# Antibody Fv variants against SdhE

The target was the FAD assembly factor SdhE from unclassified Candidatus Kentron, possibly a single domain of it.

Target sequence: MNEYAKLEWRCRRGMRELDLLLGRFLKSQYNSLTDVDRDLFTQFLEEPNEKIMACLLGNAIPDDRYTDLIERIRAHGVVAST

Starting Fv: VH: QVQLQESGPGLVKPSETLSLTCTVSGFSFSNAASHWVRQAPGKGLEWLGVILNEENPFYNTPFTSRLTISVDTSKNQFSLKLSSVTAADTAVYYCARITQQGETHWGQGTLVTVSS VL: EIVLTQSPDFQSVTPKEKVTITCRASQSVRYILHWYQQKPDQSPKLLIKHASTLDSGIPSRFSGSGSGTDFTLTINSLEAEDAATYYCQQDIGDDETFGQGTKLEIK

Folding the sequences together gives this model.
């Protein structure tokens, strides 16, 4: 099972806004992620849903290591014009 | 909490098919990746395969021709079939589930002996 | 296939000592390396995920480090209950693999 399939499955948190944001980010950005980015994303997906929501949809101050990742998820998780 | 229990015959004849079922009790069957792992007596752990949902199994390469992993969501079960068994397939078989958040749950394991 | 080679295969240890177990991968697994504990006649139990993150409920005497191909599990003050076999495991490759195991016994 390839890494994209594993990550795509892990993005399904059971929370509509979170699932859309993470899923859209992964679909559009996966091929541009470096190995370091993928490791950070994998680690971020291990966090509790409440923390992920606070970081992505609220104004929580993230762990320093996640700052760039979170900005990138916010920027690329929005639905582009179809 | 989520609990897993393996069930099936403990003795299988060579060349026949080994068949096991893992029964899952808990909230949601679709919330986890469902794995099979085995351990021959006195040996290490060997990953057999995983199924992420009702239709996407992934098998360890040496087993691709002999192994089938399937799901019955109506019974909260996932199953293992290993065809053409030999004495080398004698092992304790574990089912395991890993949630999207990395929470792990293991069955207690069941010994399957392949013998005439 | 990614082969994981653990060292040592077996170690007899005294309580309260520091124990170090290594895992070497045949190719880079980045940080996608996990550690399991298996006590006699029990199923495996996850200790550490992604090289260094303790699983919930795991005592702080366990720690993990490393990246790429070289990884270490450390037990900083061994308890009698830590007598078990320890396995590293990777799931970055298409096939998941385990190390051959390291058995710890109490002297």
């Amino acid at each position: 099972m390839n890494e994209y399939a594993k990550l795509e499955w892990r993005c399904r948190r059971g929370m509509r806004e979170l699932d859309l944001l993470l899923g859209r980010f992964l679909k559009s950005q996966y091929n541009s992620l470096t190995d370091v980015d993928r490791d950070l994303f994998t680690q971020f997906l291990e966090e509790p849903n409440e923390k992920i929501m606070a970081c992505l949809l609220g104004n929580a101050i993230p762990d320093d290591r996640y700052t760039d990742l979170i900005e990138r998820i916010r920027a690329h998780g929005v639905v582009a014009s179809t | 909490q989520v609990q897993l229990q393996e069930s099936g015959p403990g003795l299988v004849k060579p060349s026949e098919t080994l068949s096991l079922t893992c029964t899952v009790s808990g909230f949601s069957f679709s919330n986890a990746a469902s794995h099979w792992v085995r351990q021959a007596p006195g040996k290490g752990l060997e990953w057999l395969g995983v199924i992420l949902n009702e239709e996407n199994p992934f098998y360890n390469t040496p087993f691709t021709s002999r192994l089938t992993i399937s799901v019955d969501t109506s019974k909260n079960q996932f199953s293992l079939k290993l065809s053409s068994v030999t004495a080398a397939d004698t092992a304790v078989y574990y089912c395991a589930r890993i949630t999207q958040q990395g929470e792990t749950h293991w069955g207690q394991g069941t010994l399957v002996t392949v013998s005439s | 296939e990614i082969v994981l080679t653990q060292s040592p295969d077996f170690q007899s240890v005294t309580p309260k000592e520091k124990v170090t177990i290594t895992c070497r991968a045949s190719q880079s697994v980045r940080y996608i390396l996990h550690w399991y504990q298996q006590k006699p006649d029990q199923s495996p139990k996850l200790l550490i995920k992604h090289a260094s993150t303790l699983d919930s409920g795991i005592p702080s005497r366990f720690s993990g480090s490393g990246s790429g191909t070289d990884f270490t599990l450390t037990i900083n003050s061994l308890e009698a209950e830590d007598a078990a076999t320890y396995y590293c495991q990777q799931d970055i490759g298409d096939d998941e693999t385990f190390g051959q195991g390291t058995k710890l016994e109490i002297k």

All structures, and all verdicts on whether a swap helped, hurt or preserved binding, came from computation rather than experiment. H: and L: mark the binder's heavy and light chains, each numbered sequentially; unprefixed residues belong to the target.

In the starting model, H:Ala33, H:Leu52 and H:Gln100 gathered around Trp9, with H:Gln100 also touching Arg10 and H:Gln101 reaching Arg13. Met1 lay against H:Leu52 and H:Phe58, and the CDR-L3 backbone hydrogen-bonded to Met1 and Lys6. L:Arg30 formed salt bridges with Glu3, Asp35 and Asp39, while L:Ile32 rested on Thr42 and L:Lys49 paired with Glu46. Each round was compared with the template, the best design up to that point.

## Round 1

H:L52D/H:T99I/L:R30T/L:D91E scored far below the template. The variant could not be placed reliably, so its contacts were unknown. Losing the charge of L:Arg30 and the hydrophobic cover of H:Leu52 over Met1 and Trp9 were both plausible causes.

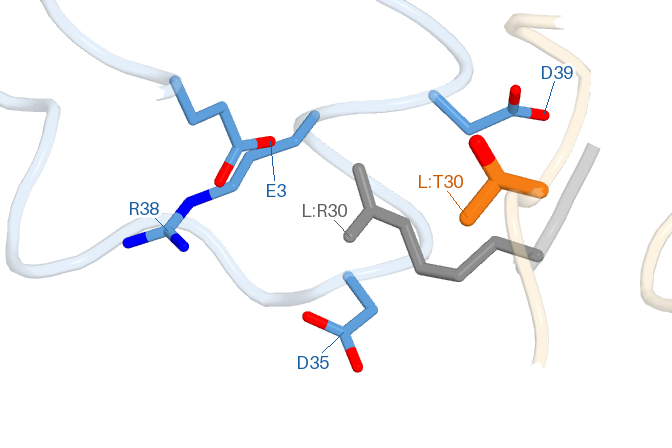
L:R30T near Glu3, Asp35 and Asp39, with the old side chain gray, the new one orange and target residues blue. Only one of the repeated predictions is pictured each time, with dashes for its possible hydrogen bonds; some don't hold up in repeat predictions, and the text doesn't count them.

## Round 2

L:R30N/L:G93E was predicted to weaken binding sharply, and no dependable pose emerged. Neutral asparagine could not reproduce the arginine's salt bridges, and glutamate may have crowded the loop where the L:Gly93 backbone had bonded to Lys6.

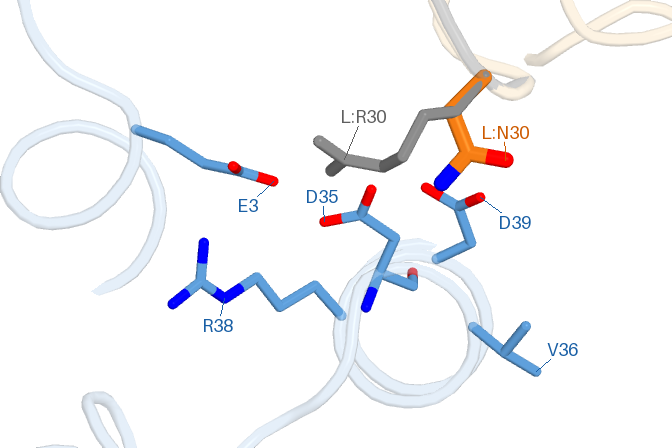
L:R30N laid onto the template's pose, beside Glu3, Asp35 and Asp39.

## Round 3

H:A32P/H:F58A/L:I32R/L:D94G scored about level with the template, which was retained. The Fv sat differently: H:Ala58 touched Ala5 and Lys6, whereas phenylalanine had touched Met1. L:Arg32 lost the Thr42 contact and approached the like-charged Arg13, L:Gly94 lacked the backbone bond to Met1, and H:Pro32 made no lasting contact. The new arrangement may have offset these losses.

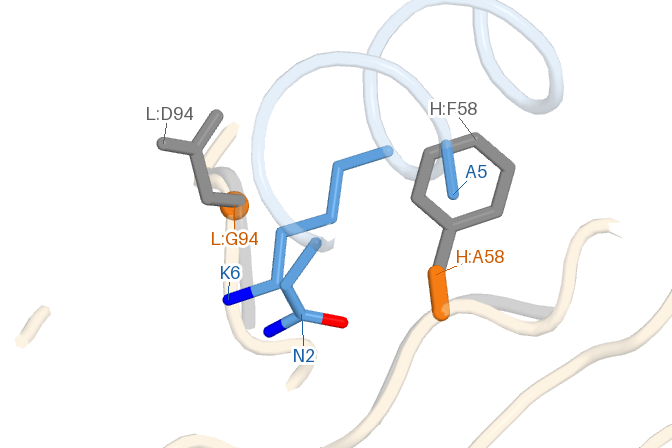
H:F58A/L:D94G near Asn2, Ala5 and Lys6, with the old binder laid onto the new pose.

## Round 4

H:F58L/L:D94T was predicted to impair binding. Both original residues had held Met1, through packing and a backbone hydrogen bond respectively. The grip on the target's N-terminus may have loosened, but the pose was too uncertain to tell.

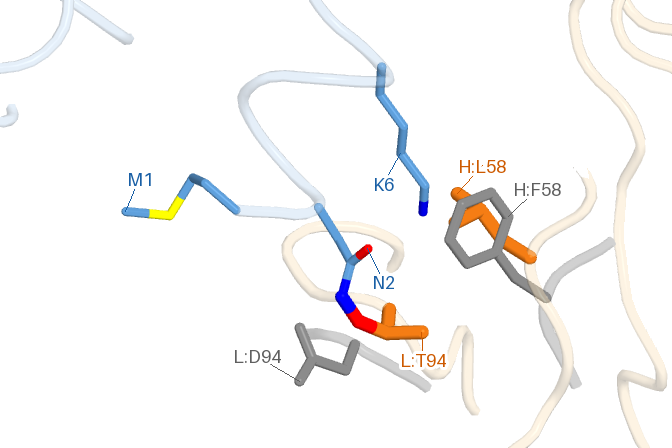
H:F58L/L:D94T beside Met1, Asn2 and Lys6.

## Round 5

With H:A33K/L:R30K, the design scored far below the template and had no trustworthy placement. Lysine may have been too bulky for alanine's spot against Trp9. At L:30 it kept the charge but lacked arginine's broad guanidinium group, which can engage several carboxylates.

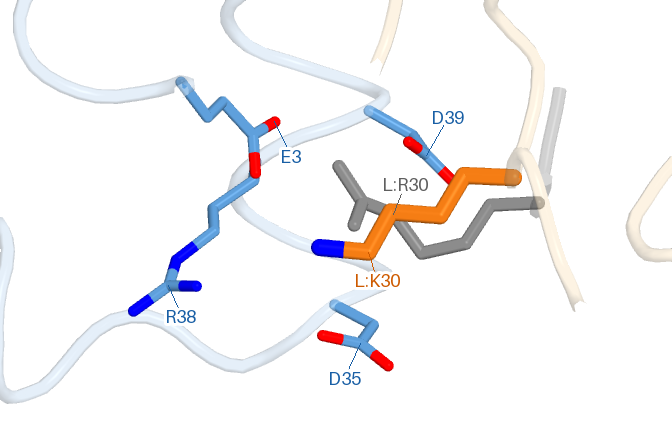
L:R30K superposed on the template's pose, near Glu3, Asp35 and Asp39.

## Round 6

H:N53D/L:I32F was predicted to strengthen binding and became the template. H:Asn53 had lacked a stable partner, whereas aspartate formed a salt bridge with Arg12. L:Phe32 lay on Thr42 as isoleucine had, and L:Ile92 gained contact with Glu3. The new charge pair was a likely contributor, though neither swap was tested alone.

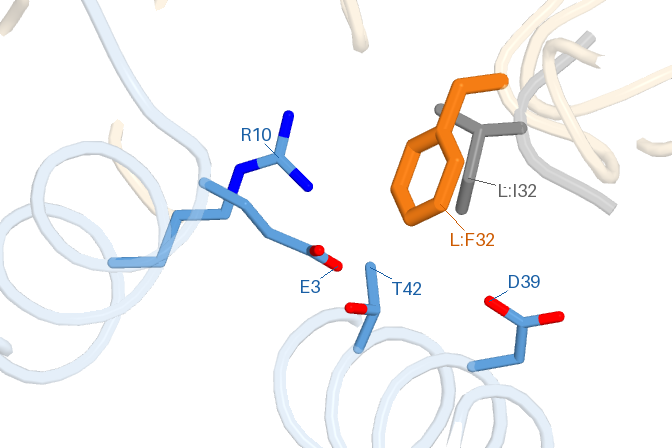
L:I32F among Glu3, Arg10, Asp39 and Thr42.

## Round 7

H:A33S/L:F32R scored below the template. Serine stayed against Trp9, while arginine traded Thr42 packing for a salt bridge with Glu3. Hydrogen bonds appeared elsewhere, but H:Gln101, L:Tyr31 and L:Ile92 came away from Arg13, Asp39 and Glu3 respectively. The lost packing perhaps outweighed the polar gains.

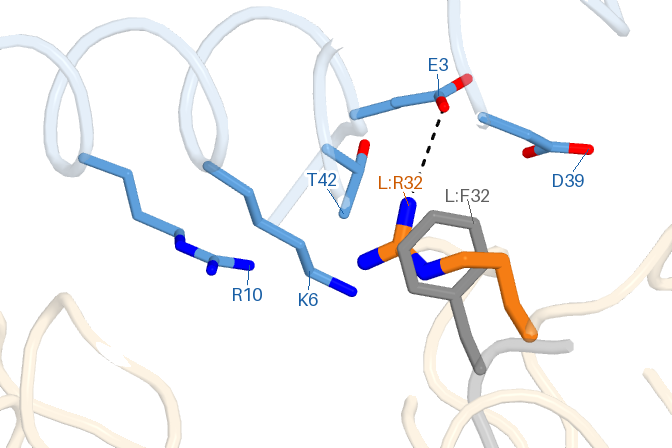
L:F32R with Glu3, Lys6, Arg10, Asp39 and Thr42.

## Round 8

H:F58D/L:F32S scored above the template and replaced it. H:Asp58 kept phenylalanine's contact with Met1 and added a hydrogen bond to its backbone. L:Ser32 let go of Thr42, and L:Ile92 lost a backbone bond to Lys6, but Glu46 gained packing from L:Lys49 and a hydrogen bond from L:His50. Better anchoring at Met1 and Glu46 may have tipped the balance.

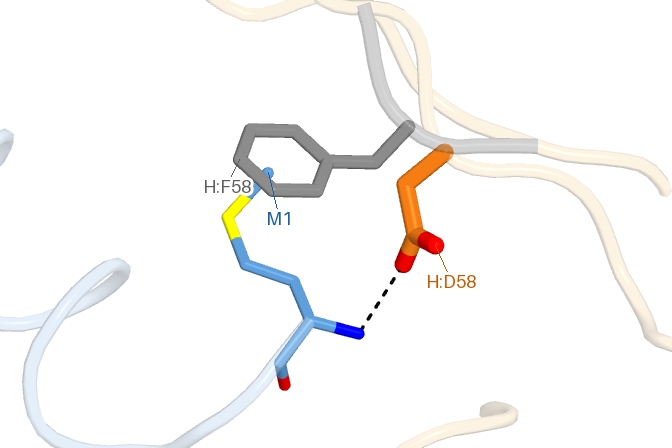
H:F58D next to Met1.

## Round 9

Predicted binding weakened with H:L52V/H:D53W. Valine still touched Met1 and Trp9, while tryptophan leaned on Trp9 and Arg12 at the expense of the salt bridge. Bulk was possibly a poor substitute for charge, although the shorter valine could also have mattered.

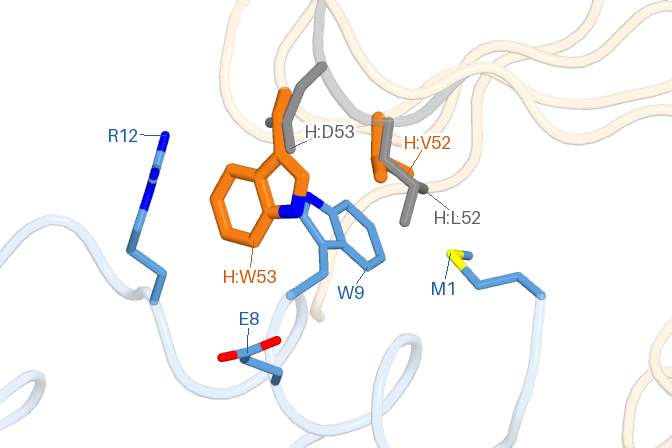
H:L52V/H:D53W around Met1, Glu8, Trp9 and Arg12.

## Round 10

H:D53S/H:D58F/L:Y31S/L:I92Y scored below the template. Removing the aspartates cost the Arg12 salt bridge and the hydrogen bond from H:58 to Met1. L:Tyr92 only grazed Lys6, where isoleucine had rested on Glu3, and L:Arg30 sat close to the like-charged Arg38. A new hydrogen bond from L:Ser31 to Asp39 apparently did not compensate.

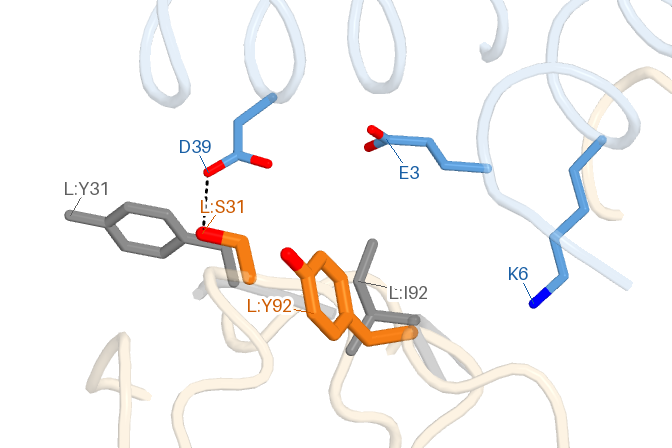
L:Y31S/L:I92Y with Glu3, Lys6 and Asp39.

## Round 11

H:L52Q/H:T99N/L:R30K/L:D94K was predicted to impair binding severely, and the complex could not be modelled with confidence. Suspects included the polar replacement for leucine at Met1 and Trp9, the loss of L:Arg30, and the charge reversal in CDR-L3 beside Met1.

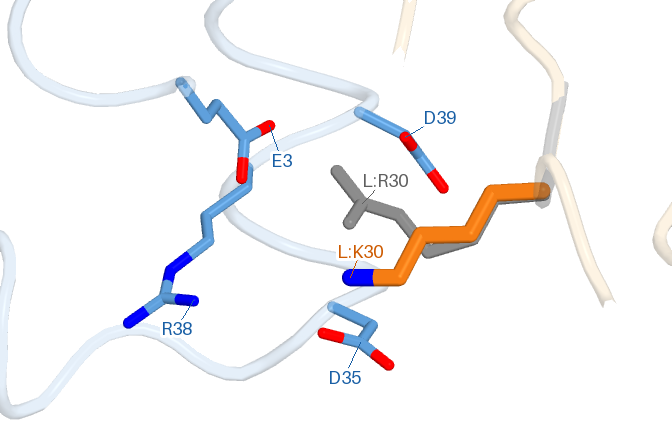
L:R30K overlaid on the template's pose, with Glu3, Asp35, Arg38 and Asp39.

## Round 12

L:R30I/L:K49S scored far below the template. These swaps removed the positive charges that had paired with Glu3 and Asp39, and with Glu46. A poorer match to this acidic surface was the probable cause, though no reliable pose was available to check.

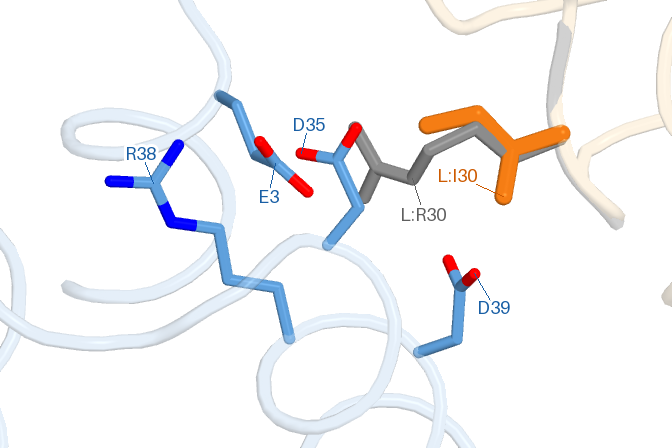
L:R30I placed on the template's pose, near Glu3, Asp35 and Asp39.

## Round 13

H:A33D/H:Q100I was predicted to weaken binding. Aspartate replaced alanine's packing with a hydrogen bond to Trp9 and a salt bridge to Arg10. Isoleucine touched Arg10 and Arg13 but lacked glutamine's Trp9 contact and its hydrogen bonds with Arg10 and Arg12. H:Gln101 also lost a bond to Asn49, so damage along CDR-H3 may have exceeded any gain.

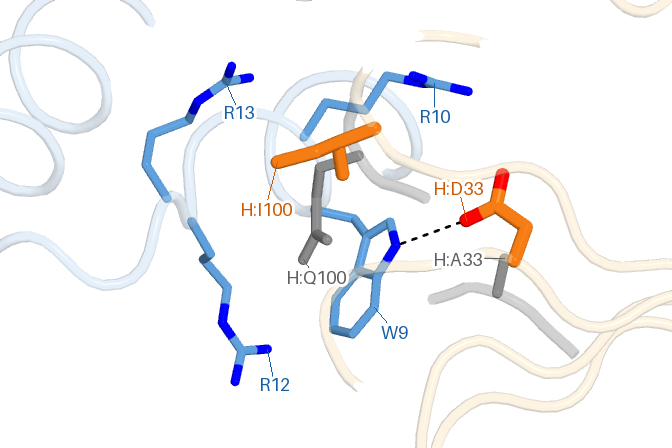
H:A33D/H:Q100I beside Trp9, Arg10, Arg12 and Arg13.

## Round 14

H:D58Y/H:T99V scored far below the template. Tyrosine remained on Met1 without the hydrogen bond, and valine, like threonine, only brushed Trp9. L:Lys49 and L:Ile92 lost their packing against Glu46 and Glu3. These modest changes did not fully explain so large a drop.

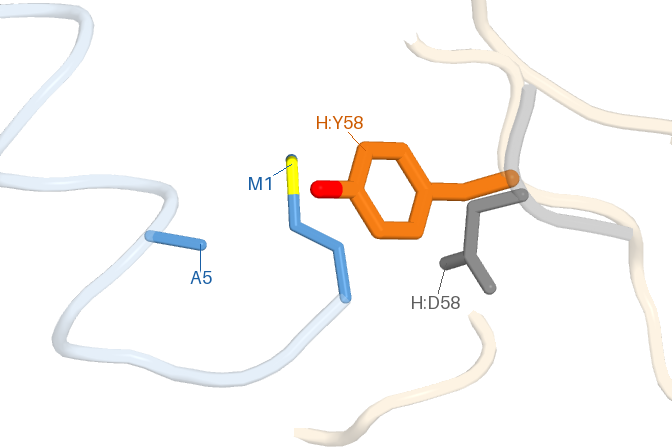
H:D58Y near Met1 and Ala5.

## Round 15

H:N31G/H:S34W/L:Y31S/L:S32H was predicted to improve binding and was carried forward. L:Ser31 turned tyrosine's packing against Asp39 into a hydrogen bond, and L:His32 both bonded to Asp39 and restored contact with Thr42. H:Gly31 only skimmed Trp9 and H:Trp34 had no persistent target contact, so any effect of theirs was probably indirect.

H:Asp53 and H:Gln100 gained hydrogen bonds to Trp9, while the H:Gln100 bond to Arg10 and the L:Lys49 packing disappeared. The benefit could have come from either chain.

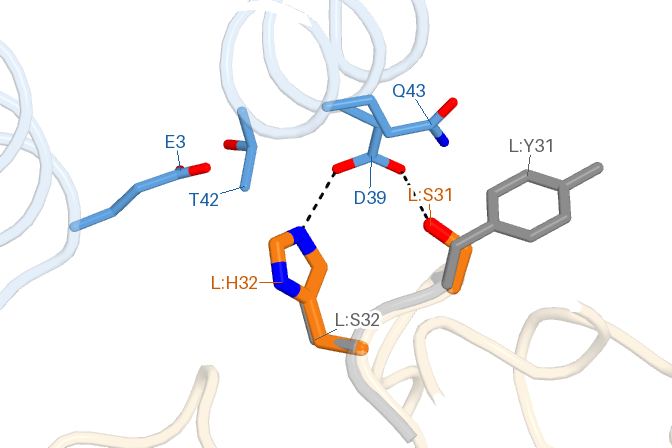
L:Y31S/L:S32H with Glu3, Asp39, Thr42 and Gln43.

## Round 16

H:G31N/H:A33G/H:D53N/L:H32R scored far below the template. L:Arg32 kept the Thr42 contact but lost the Asp39 bond and sat near the positive Arg10. H:Gly33 gave up most of alanine's contact with Trp9, H:Asn53 preserved aspartate's contacts without its charge, and H:Asn31 made only glancing contact. Repulsion and a looser fit around Trp9 plausibly combined.

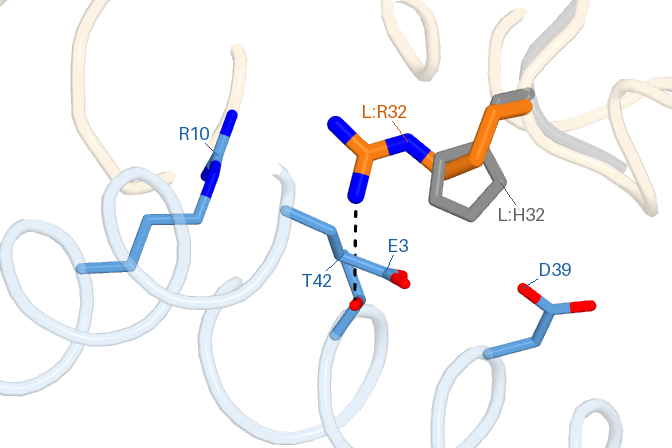
L:H32R among Glu3, Arg10, Asp39 and Thr42.

## The best design

The round 15 variant ranked highest, scoring far above the start, and its interface was predicted with confidence. It carried H:N31G/H:S34W/H:N53D/H:F58D/L:Y31S/L:I32H.

Final Fv: VH: QVQLQESGPGLVKPSETLSLTCTVSGFSFSGAAWHWVRQAPGKGLEWLGVILDEENPDYNTPFTSRLTISVDTSKNQFSLKLSSVTAADTAVYYCARITQQGETHWGQGTLVTVSS VL: EIVLTQSPDFQSVTPKEKVTITCRASQSVRSHLHWYQQKPDQSPKLLIKHASTLDSGIPSRFSGSGSGTDFTLTINSLEAEDAATYYCQQDIGDDETFGQGTKLEIK

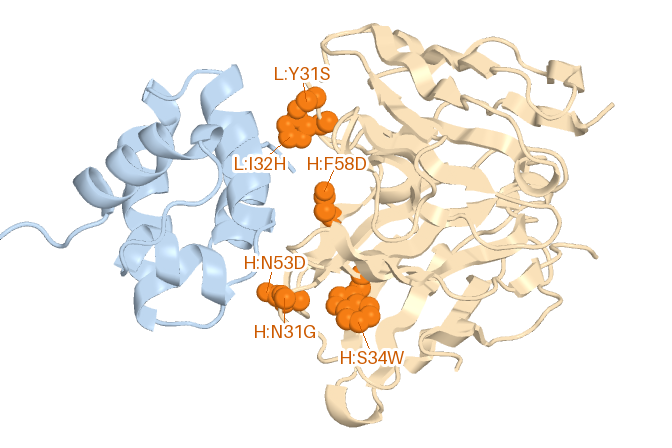
The final complex, with the target pale blue, the binder pale orange and side chains that differ from the start as orange spheres.

## What the target wants

Every round combined swaps, so preferences at single positions remain inferences.

At the acidic patch of Glu3, Asp35 and Asp39, the predictions favored arginine at L:30, with serine at L:31 and histidine at L:32 as hydrogen-bond partners for Asp39. L:His50 held Glu46, and the CDR-L3 backbone secured Met1 and Lys6.

Around Trp9 and Met1, they favored a small alanine at H:33, a hydrophobic leucine at H:52 and a hydrogen-bonding glutamine at H:100. Aspartate suited H:53, where it engaged Arg12 or, in the final model, Trp9, and also H:58, where it bonded to the Met1 backbone.

Above all, the predictions argued against replacing L:Arg30: every variant without it scored far lower, even with lysine in its place. They also disfavored designs that exchanged H:Ala33 or H:Leu52, or put aromatic rings in place of the two aspartates. Arginine at L:32, within reach of the target's own arginines, never featured in an improvement.